The binder covers a surface of the target built from short helices and neighbouring loops, where acidic side chains lie among leucines, valines and prolines. The target is an addiction module antidote protein of the HigA family, from Pseudomonadota, and the binder is a nanobody.

Target sequence: MPTTSKSPTITKETTTTASTLLPPVHPGEILREEFMLPLALSSNALARAIGVTPARVNDIANEKRGITADTALRLARYFGTTADVWINLQKRFELETARRELGDALARIHPRAA

Starting nanobody: QVQLQESGGGLVQAGGSLRLSCAVSGSFSSILFEGWYRQAPGKQREFVASIRSEGRTNYRDSVKGRFTISRDNAKNTVYLQMNSLKPEDTAVYYCNALVRGASDPSYWDLYWGQGTQVTVSS

This is the structural model for those sequences.
Amino acid sequence: MPTTSKSPTITKETTTTASTLLPPVHPGEILREEFMLPLALSSNALARAIGVTPARVNDIANEKRGITADTALRLARYFGTTADVWINLQKRFELETARRELGDALARIHPRAA
Amino acid sequence: QVQLQESGGGLVQAGGSLRLSCAVSGSFSSILFEGWYRQAPGKQREFVASIRSEGRTNYRDSVKGRFTISRDNAKNTVYLQMNSLKPEDTAVYYCNALVRGASDPSYWDLYWGQGTQVTVSS
């Protein structure tokens, strides 16, 4: 089964009005498509390199599992970035998924403005 | 701070070609990779192509041999040359880039463009 995240199909012109209407990007898609595949890294090879199980890497790359802080630090060390890359991807995905699931509930909350 | 701007979309007949551009501007120190994704009406977003700073590329299988990603480092611009276009290539195309900030070089983030429409008529 693909990830449990629900991404409503956005087919209208509203992208200019609300950047949050872009489909959520699972960090596993970025890991797989922008890191693993271009560098010819299998799940097994990456798992050995960062000291985790192949199942964990495979589940992340197939968008079935999120990236924890522990994994983010290991990926950052291996790929030469900061852990923030992975944490921000994970948090952005969670926020956008939750925003879409909450829908009208957020609109009913009135900001405590000045 | 960092902005990505796509251009080059439009209407083209099947079998035709288009060249998309994605320019990265703003305050940044380096780019680790740039990529293209697309979303057709009623469908999930899908990966199309990527290029890393060292030149390594990755393509969705359905576009291999038809699409070519390249970059001009002097202009901080990535290009997607799309040849032999098919109606199923019709979508909004979005670029992204993983960018290191200029003022905090320990900070990286992924930025997205606003999208450019590609329509391939049969």

Residues are numbered sequentially along each chain, not by an antibody scheme. Every structure and every change in binding described here is computed, and none is measured. Mutations are always in the binder, and each mutant is made from, and compared with, the best design so far.

The first mutant is R56P, in CDR2, where the arginine rests against target L39. The change is expected to help, and it is carried forward. The proline lies against target P38 instead. A compact, nonpolar ring probably suits this spot, and it may also stiffen the loop.

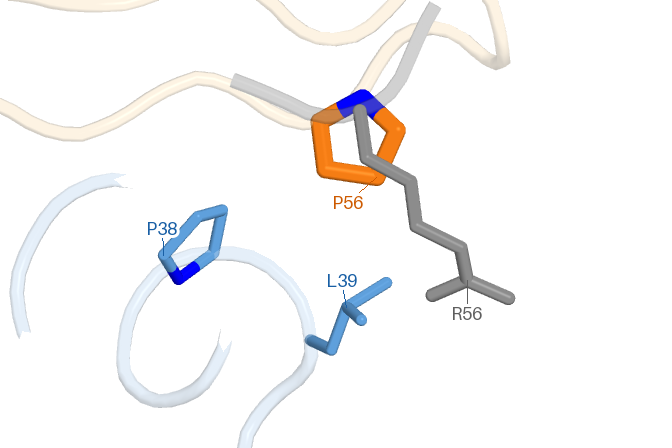
R56P beside target P38 and L39, with the old side chain in gray, the new one in orange and target residues in blue. Dashes in these pictures mark polar contacts in a single prediction; the text goes by what most predictions agree on, which may be fewer bonds.

R52E+P56Q alters two CDR2 residues. R52 hydrogen bonds to the backbone of target E34 and leans on target P38 and L39, while P56 touches P38. This mutant ranks far lower. It cannot be placed reliably on the target, so its contacts are unknown. An acid brought near an already acidic surface is one plausible cause.

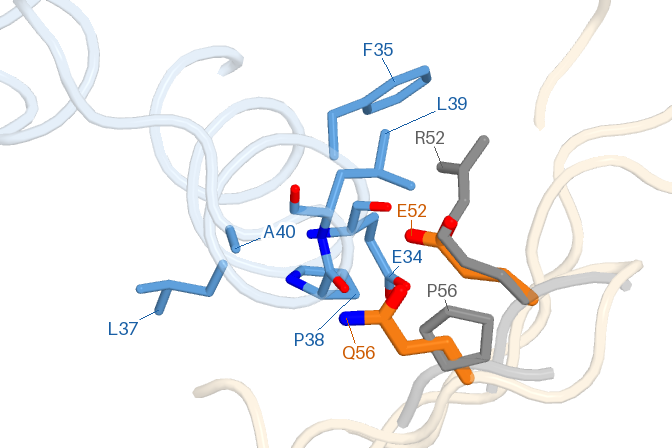
R52E+P56Q laid onto the earlier design's pose, near target E34, F35, P38 and L39.

P56T+D109P replaces the proline touching target P38 and the CDR3 aspartate that forms a salt bridge with target R92. The pair is expected to hurt. T56 still reaches P38, but P109 makes no lasting contact, and the binder moves, drawing its R45 away from target P23 and V25. The lost salt bridge may matter, as may the altered loop shapes.

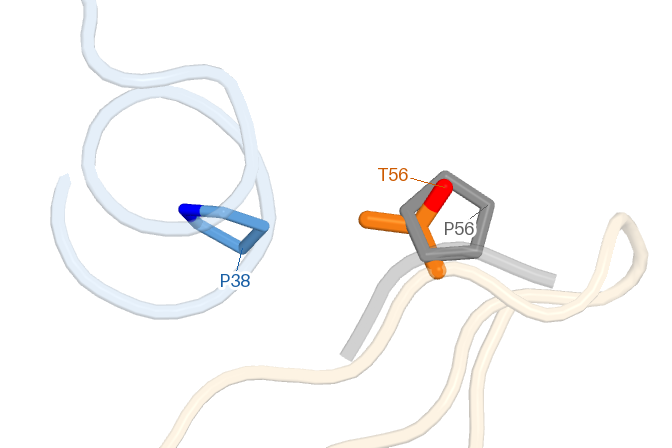
P56T beside target P38, with the old binder laid onto the new pose.

In T57S+N58A, both in CDR2, T57 only grazes target P38, whereas N58 hydrogen bonds to target E33 and touches target L37 and P38. The mutant ranks higher and becomes the best design so far. S57 has no regular partner, and A58 keeps the nonpolar contacts without the hydrogen bonds. Binder F47 now meets target L37, and binder N96 hydrogen bonds to target E34. Smaller side chains may let the surfaces settle together, though neither mutation is tested alone.

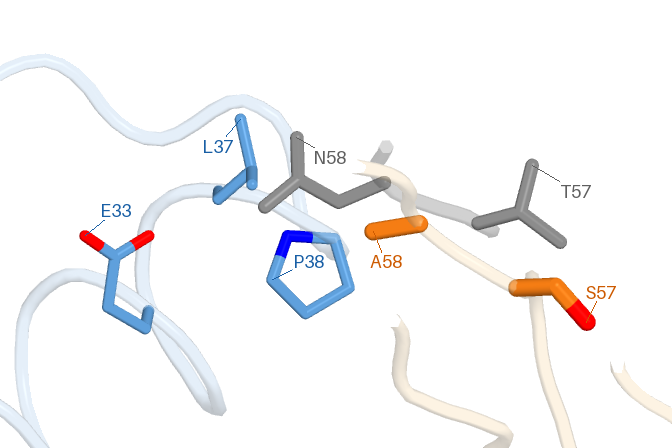
T57S+N58A with target E33, L37 and P38.

G35K+Y107S changes a CDR1 glycine that brushes target E34 and a CDR3 tyrosine that touches target D84 and hydrogen bonds to target N88. It is expected to hurt badly. K35 forms a salt bridge with E34, but S107 only skims N88, and the repositioned binder loses the contacts of its R52 with target P38 and L39. The new charge pair evidently does not offset crowding by the lysine, loss of the tyrosine, or both.

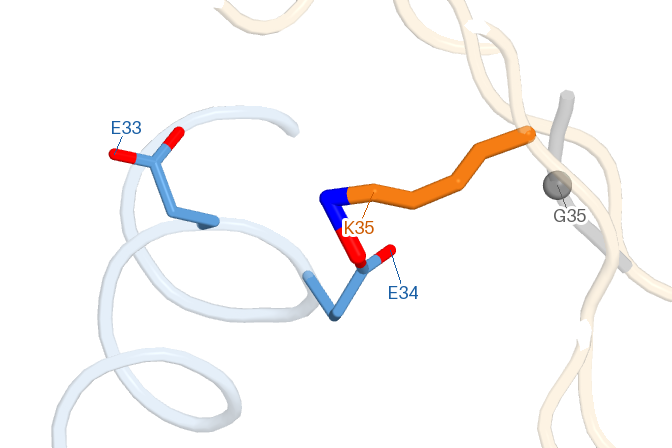
G35K near target E33 and E34.

A58V enlarges the alanine lying against target L37 and P38. The result ranks far lower. Valine keeps P38 but loses L37, and as the binder shifts, its R52 leaves target L39 and its P56 leaves P38. There seems to be too little room here for a side chain that branches so close to the backbone.

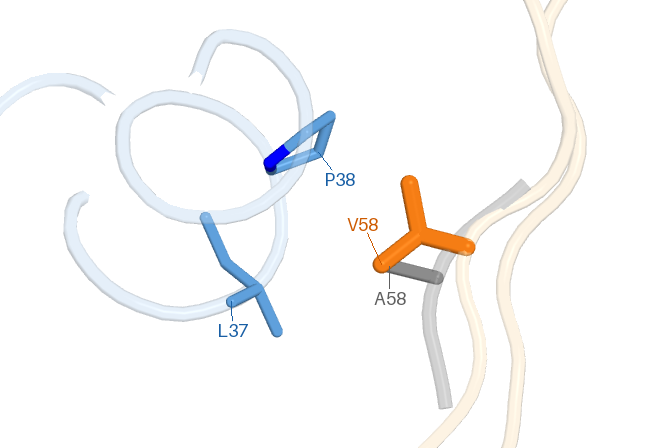
A58V beside target L37 and P38.

Next comes E34Y+R52Y. The binder's own E34, in CDR1, makes marginal contact with target E34, and R52 bonds to that target residue's backbone while touching target P38 and L39. The combination is expected to help, and both mutations are kept. Y34 remains peripheral, Y52 reproduces the arginine's contacts, and binder P56 now also reaches L39. An aromatic ring may cover the proline and leucine better, and removing an acid near target E34 may ease repulsion; the two effects cannot be separated.

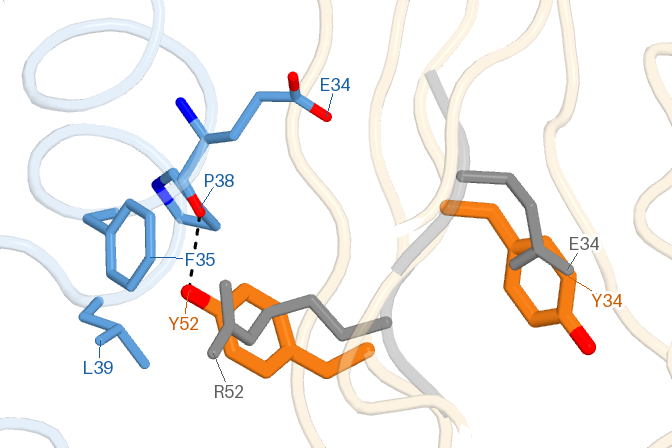
E34Y+R52Y with target E34, F35, P38 and L39.

Y52L+Y107L exchanges two tyrosines for leucines. Y52 bonds to the backbone of target E34 and covers target P38 and L39, and Y107 rests on target D84. The mutant falls far lower in rank. L52 retains the nonpolar contacts but cannot make the hydrogen bond, L107 hardly reaches target N88, and the binder sits differently. Leucine may lack the reach or polar tip needed at either site.

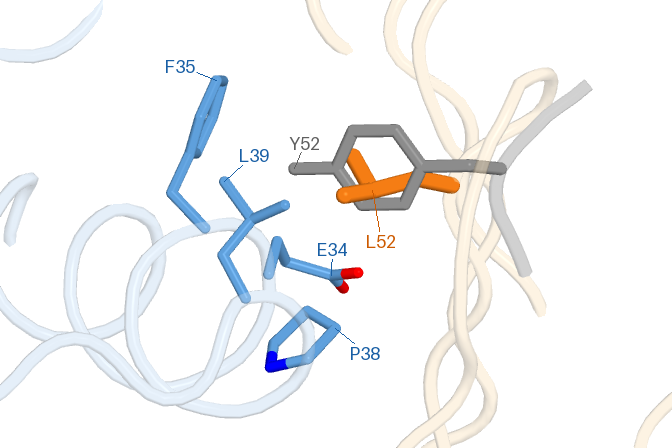
Y52L near target E34, F35, P38 and L39.

F33L shortens a CDR1 side chain that lies against target E34 and F35. Predicted binding is about the same, and the phenylalanine stays. Leucine touches the same residues, so an aromatic ring appears dispensable here. The hydrogen bond from binder Y52 disappears while binder G35 and S50 gain others, which suggests that this bond can be traded.

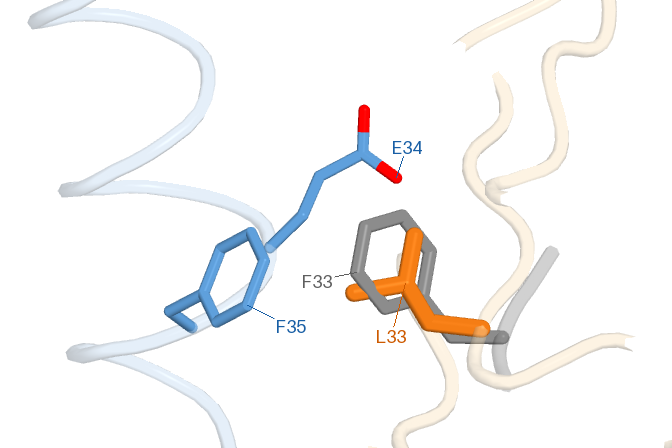
F33L beside target E34 and F35.

Y52L+S103D again replaces the tyrosine at target E34, P38 and L39, along with a CDR3 serine that has no consistent target contact. It is expected to hurt greatly. L52 touches P38 and L39 without the hydrogen bond, and D103 stays clear of the target. Suspicion falls mainly on the leucine, although the added charge could act indirectly.

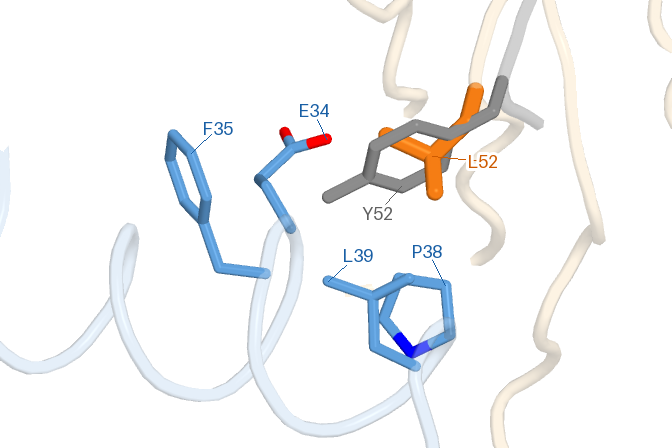
Y52L with target E34, F35, P38 and L39.

Y52L+P56I changes two residues that share target P38 and L39, including the tyrosine bonded to the backbone of target E34. This design ranks much lower. L52 again lacks the bond, I56 reaches only P38, and the binder is displaced. Every mutant carrying Y52L fares poorly, which points to the leucine, but it never appears alone.

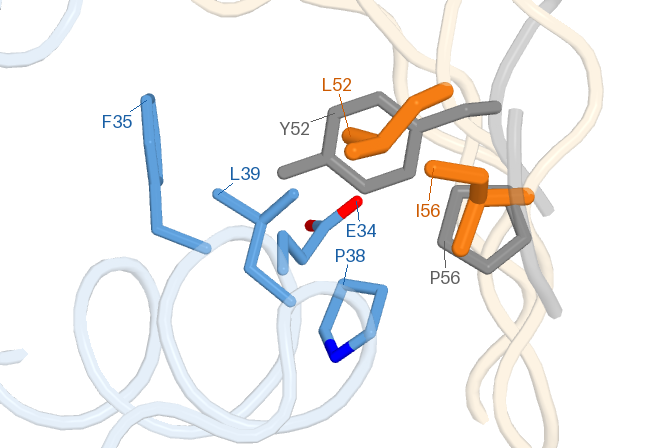
Y52L+P56I near target E34, F35, P38 and L39.

F33W+S103A enlarges the ring lying against target E34 and F35 and alters the serine that stands apart from the target. The pair is expected to hurt considerably. W33 adds contact with target I30 and A103 adds none, but the binder moves and its Y107 loses target D84. The larger ring may wedge the surfaces apart.

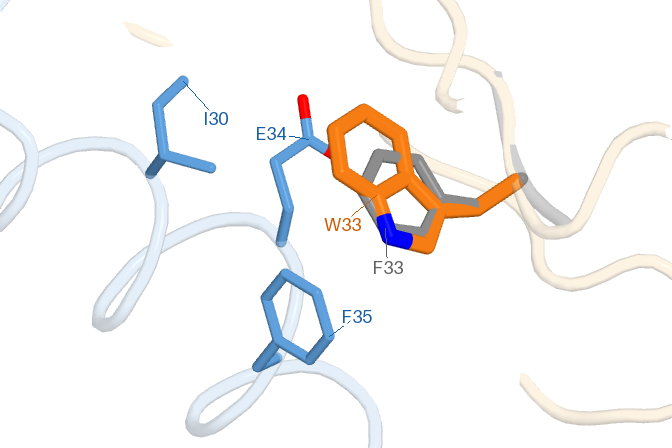
F33W with target I30, E34 and F35, the old binder laid onto the new pose.

F33D+D109L replaces the phenylalanine at target E34 and F35 and the aspartate paired with target R92. The mutant ranks lower. D33 puts a negative charge close to E34, and L109 touches target N88 in place of the salt bridge. Repulsion at one site and lost attraction at the other could both contribute.

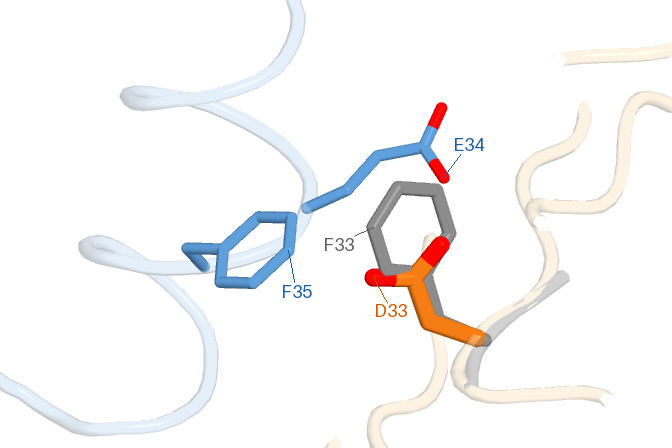
F33D near target E34 and F35, with the old binder laid onto the new pose.

N96I, at the base of CDR3, replaces an asparagine that hydrogen bonds to target E34. This single mutation is expected to hurt severely. Isoleucine still touches the glutamate but offers it no hydrogen bond. Covering a carboxylate with a nonpolar group is costly, which probably explains the result.

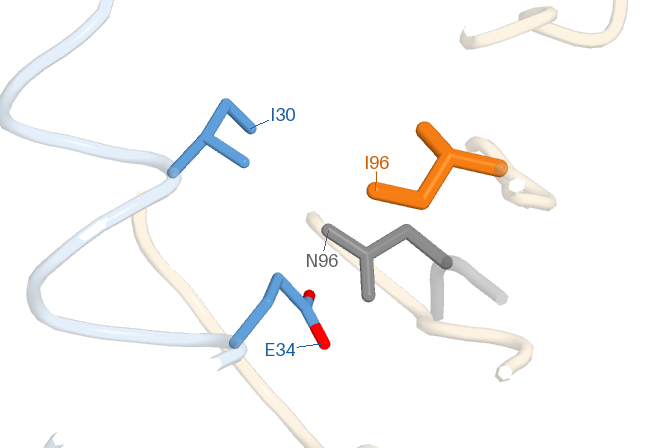
N96I beside target I30 and E34.

In Y59W+D109E, the CDR2 tyrosine only brushes target L37, and the aspartate pairs with target R92. The design ranks lower. W59 is just as marginal, E109 keeps the salt bridge, and a backbone hydrogen bond to target T82 passes from binder W108 to binder S106. These contacts do not clearly explain the decline.

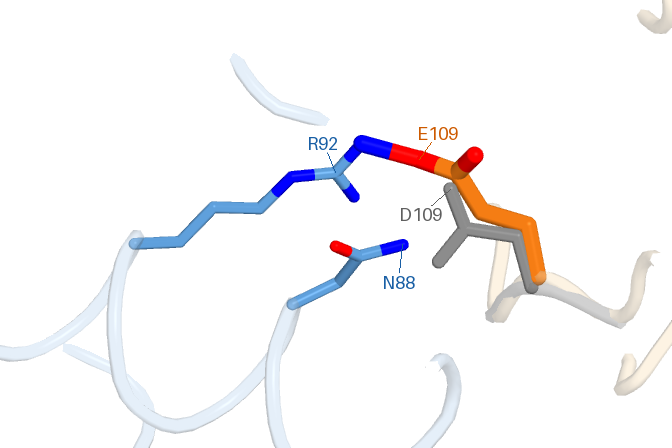
D109E near target N88 and R92.

Y52D+W108Q removes the tyrosine at target E34, P38 and L39 and a CDR3 tryptophan that spans target T81, T82 and V85. The changes are expected to hurt. The binder shifts, and D52 makes no stable contact. Q108 keeps both threonines and bonds to the backbone of T82, but misses V85. Small polar groups probably cover these partly nonpolar patches less well than rings do.

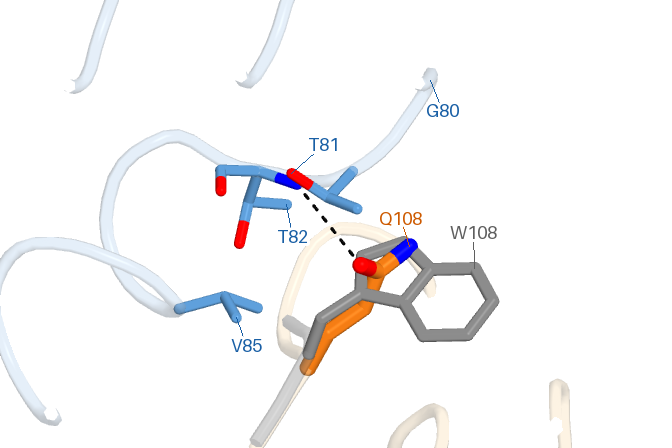
W108Q with target G80, T81, T82 and V85.

S57R+L98I changes a serine with no regular partner and a CDR3 leucine that rests on target V85. The mutant ranks lower. R57 skims target P38, while I98 keeps V85 and adds target F35. The contacts offer no clear reason, though strain from the branched isoleucine or the long arginine is possible.

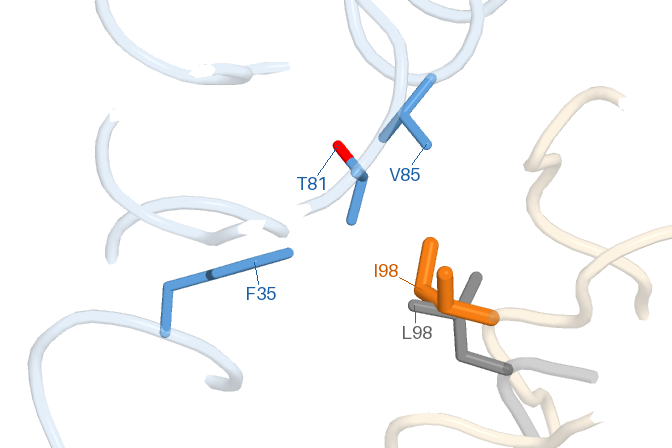
L98I near target F35, T81 and V85.

The best design overall carries E34Y+R52Y+R56P+T57S+N58A. It ranks far higher than the starting nanobody, and its interface is predicted with confidence.

Final sequence: QVQLQESGGGLVQAGGSLRLSCAVSGSFSSILFYGWYRQAPGKQREFVASIYSEGPSAYRDSVKGRFTISRDNAKNTVYLQMNSLKPEDTAVYYCNALVRGASDPSYWDLYWGQGTQVTVSS

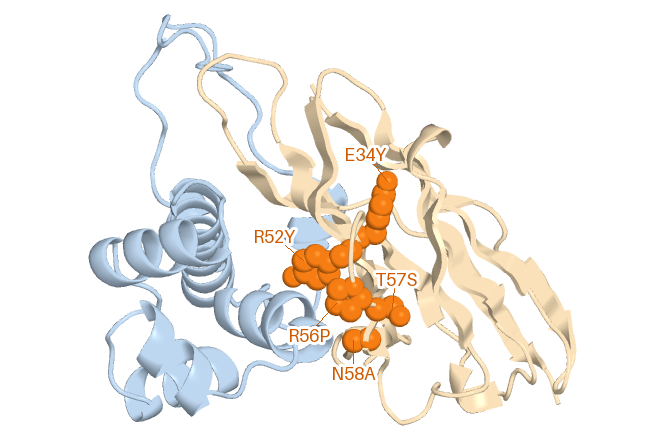
The final complex, with the target in pale blue, the binder in pale orange and side chains that differ from the start as orange spheres.

The predictions favor a binder that covers target L37, P38 and L39 closely, with tyrosine at binder position 52, proline at 56 and a small residue such as alanine at 58. Target E34 is best met by hydrogen bond donors, here binder N96 and Y37, while binder position 33 accepts a moderate nonpolar side chain, phenylalanine or leucine, against target F35. In CDR3, the favored design keeps L98 and W108 on target V85, Y107 on target D84, and D109 paired with target R92. Framework residues complete the interface, with binder R45 pairing with target E29 and binder F47 touching target E33 and L37, though these are never varied.

The clearest things to avoid, by these predictions, are valine at binder position 58 and isoleucine at 96. Less certainly, because they come with other mutations, the same goes for leucine or an acid at 52, tryptophan or an acid at 33, lysine at 35, and loss of the tyrosine at 107. An added contact or salt bridge is not enough to improve predicted binding when the rest of the interface fits less well.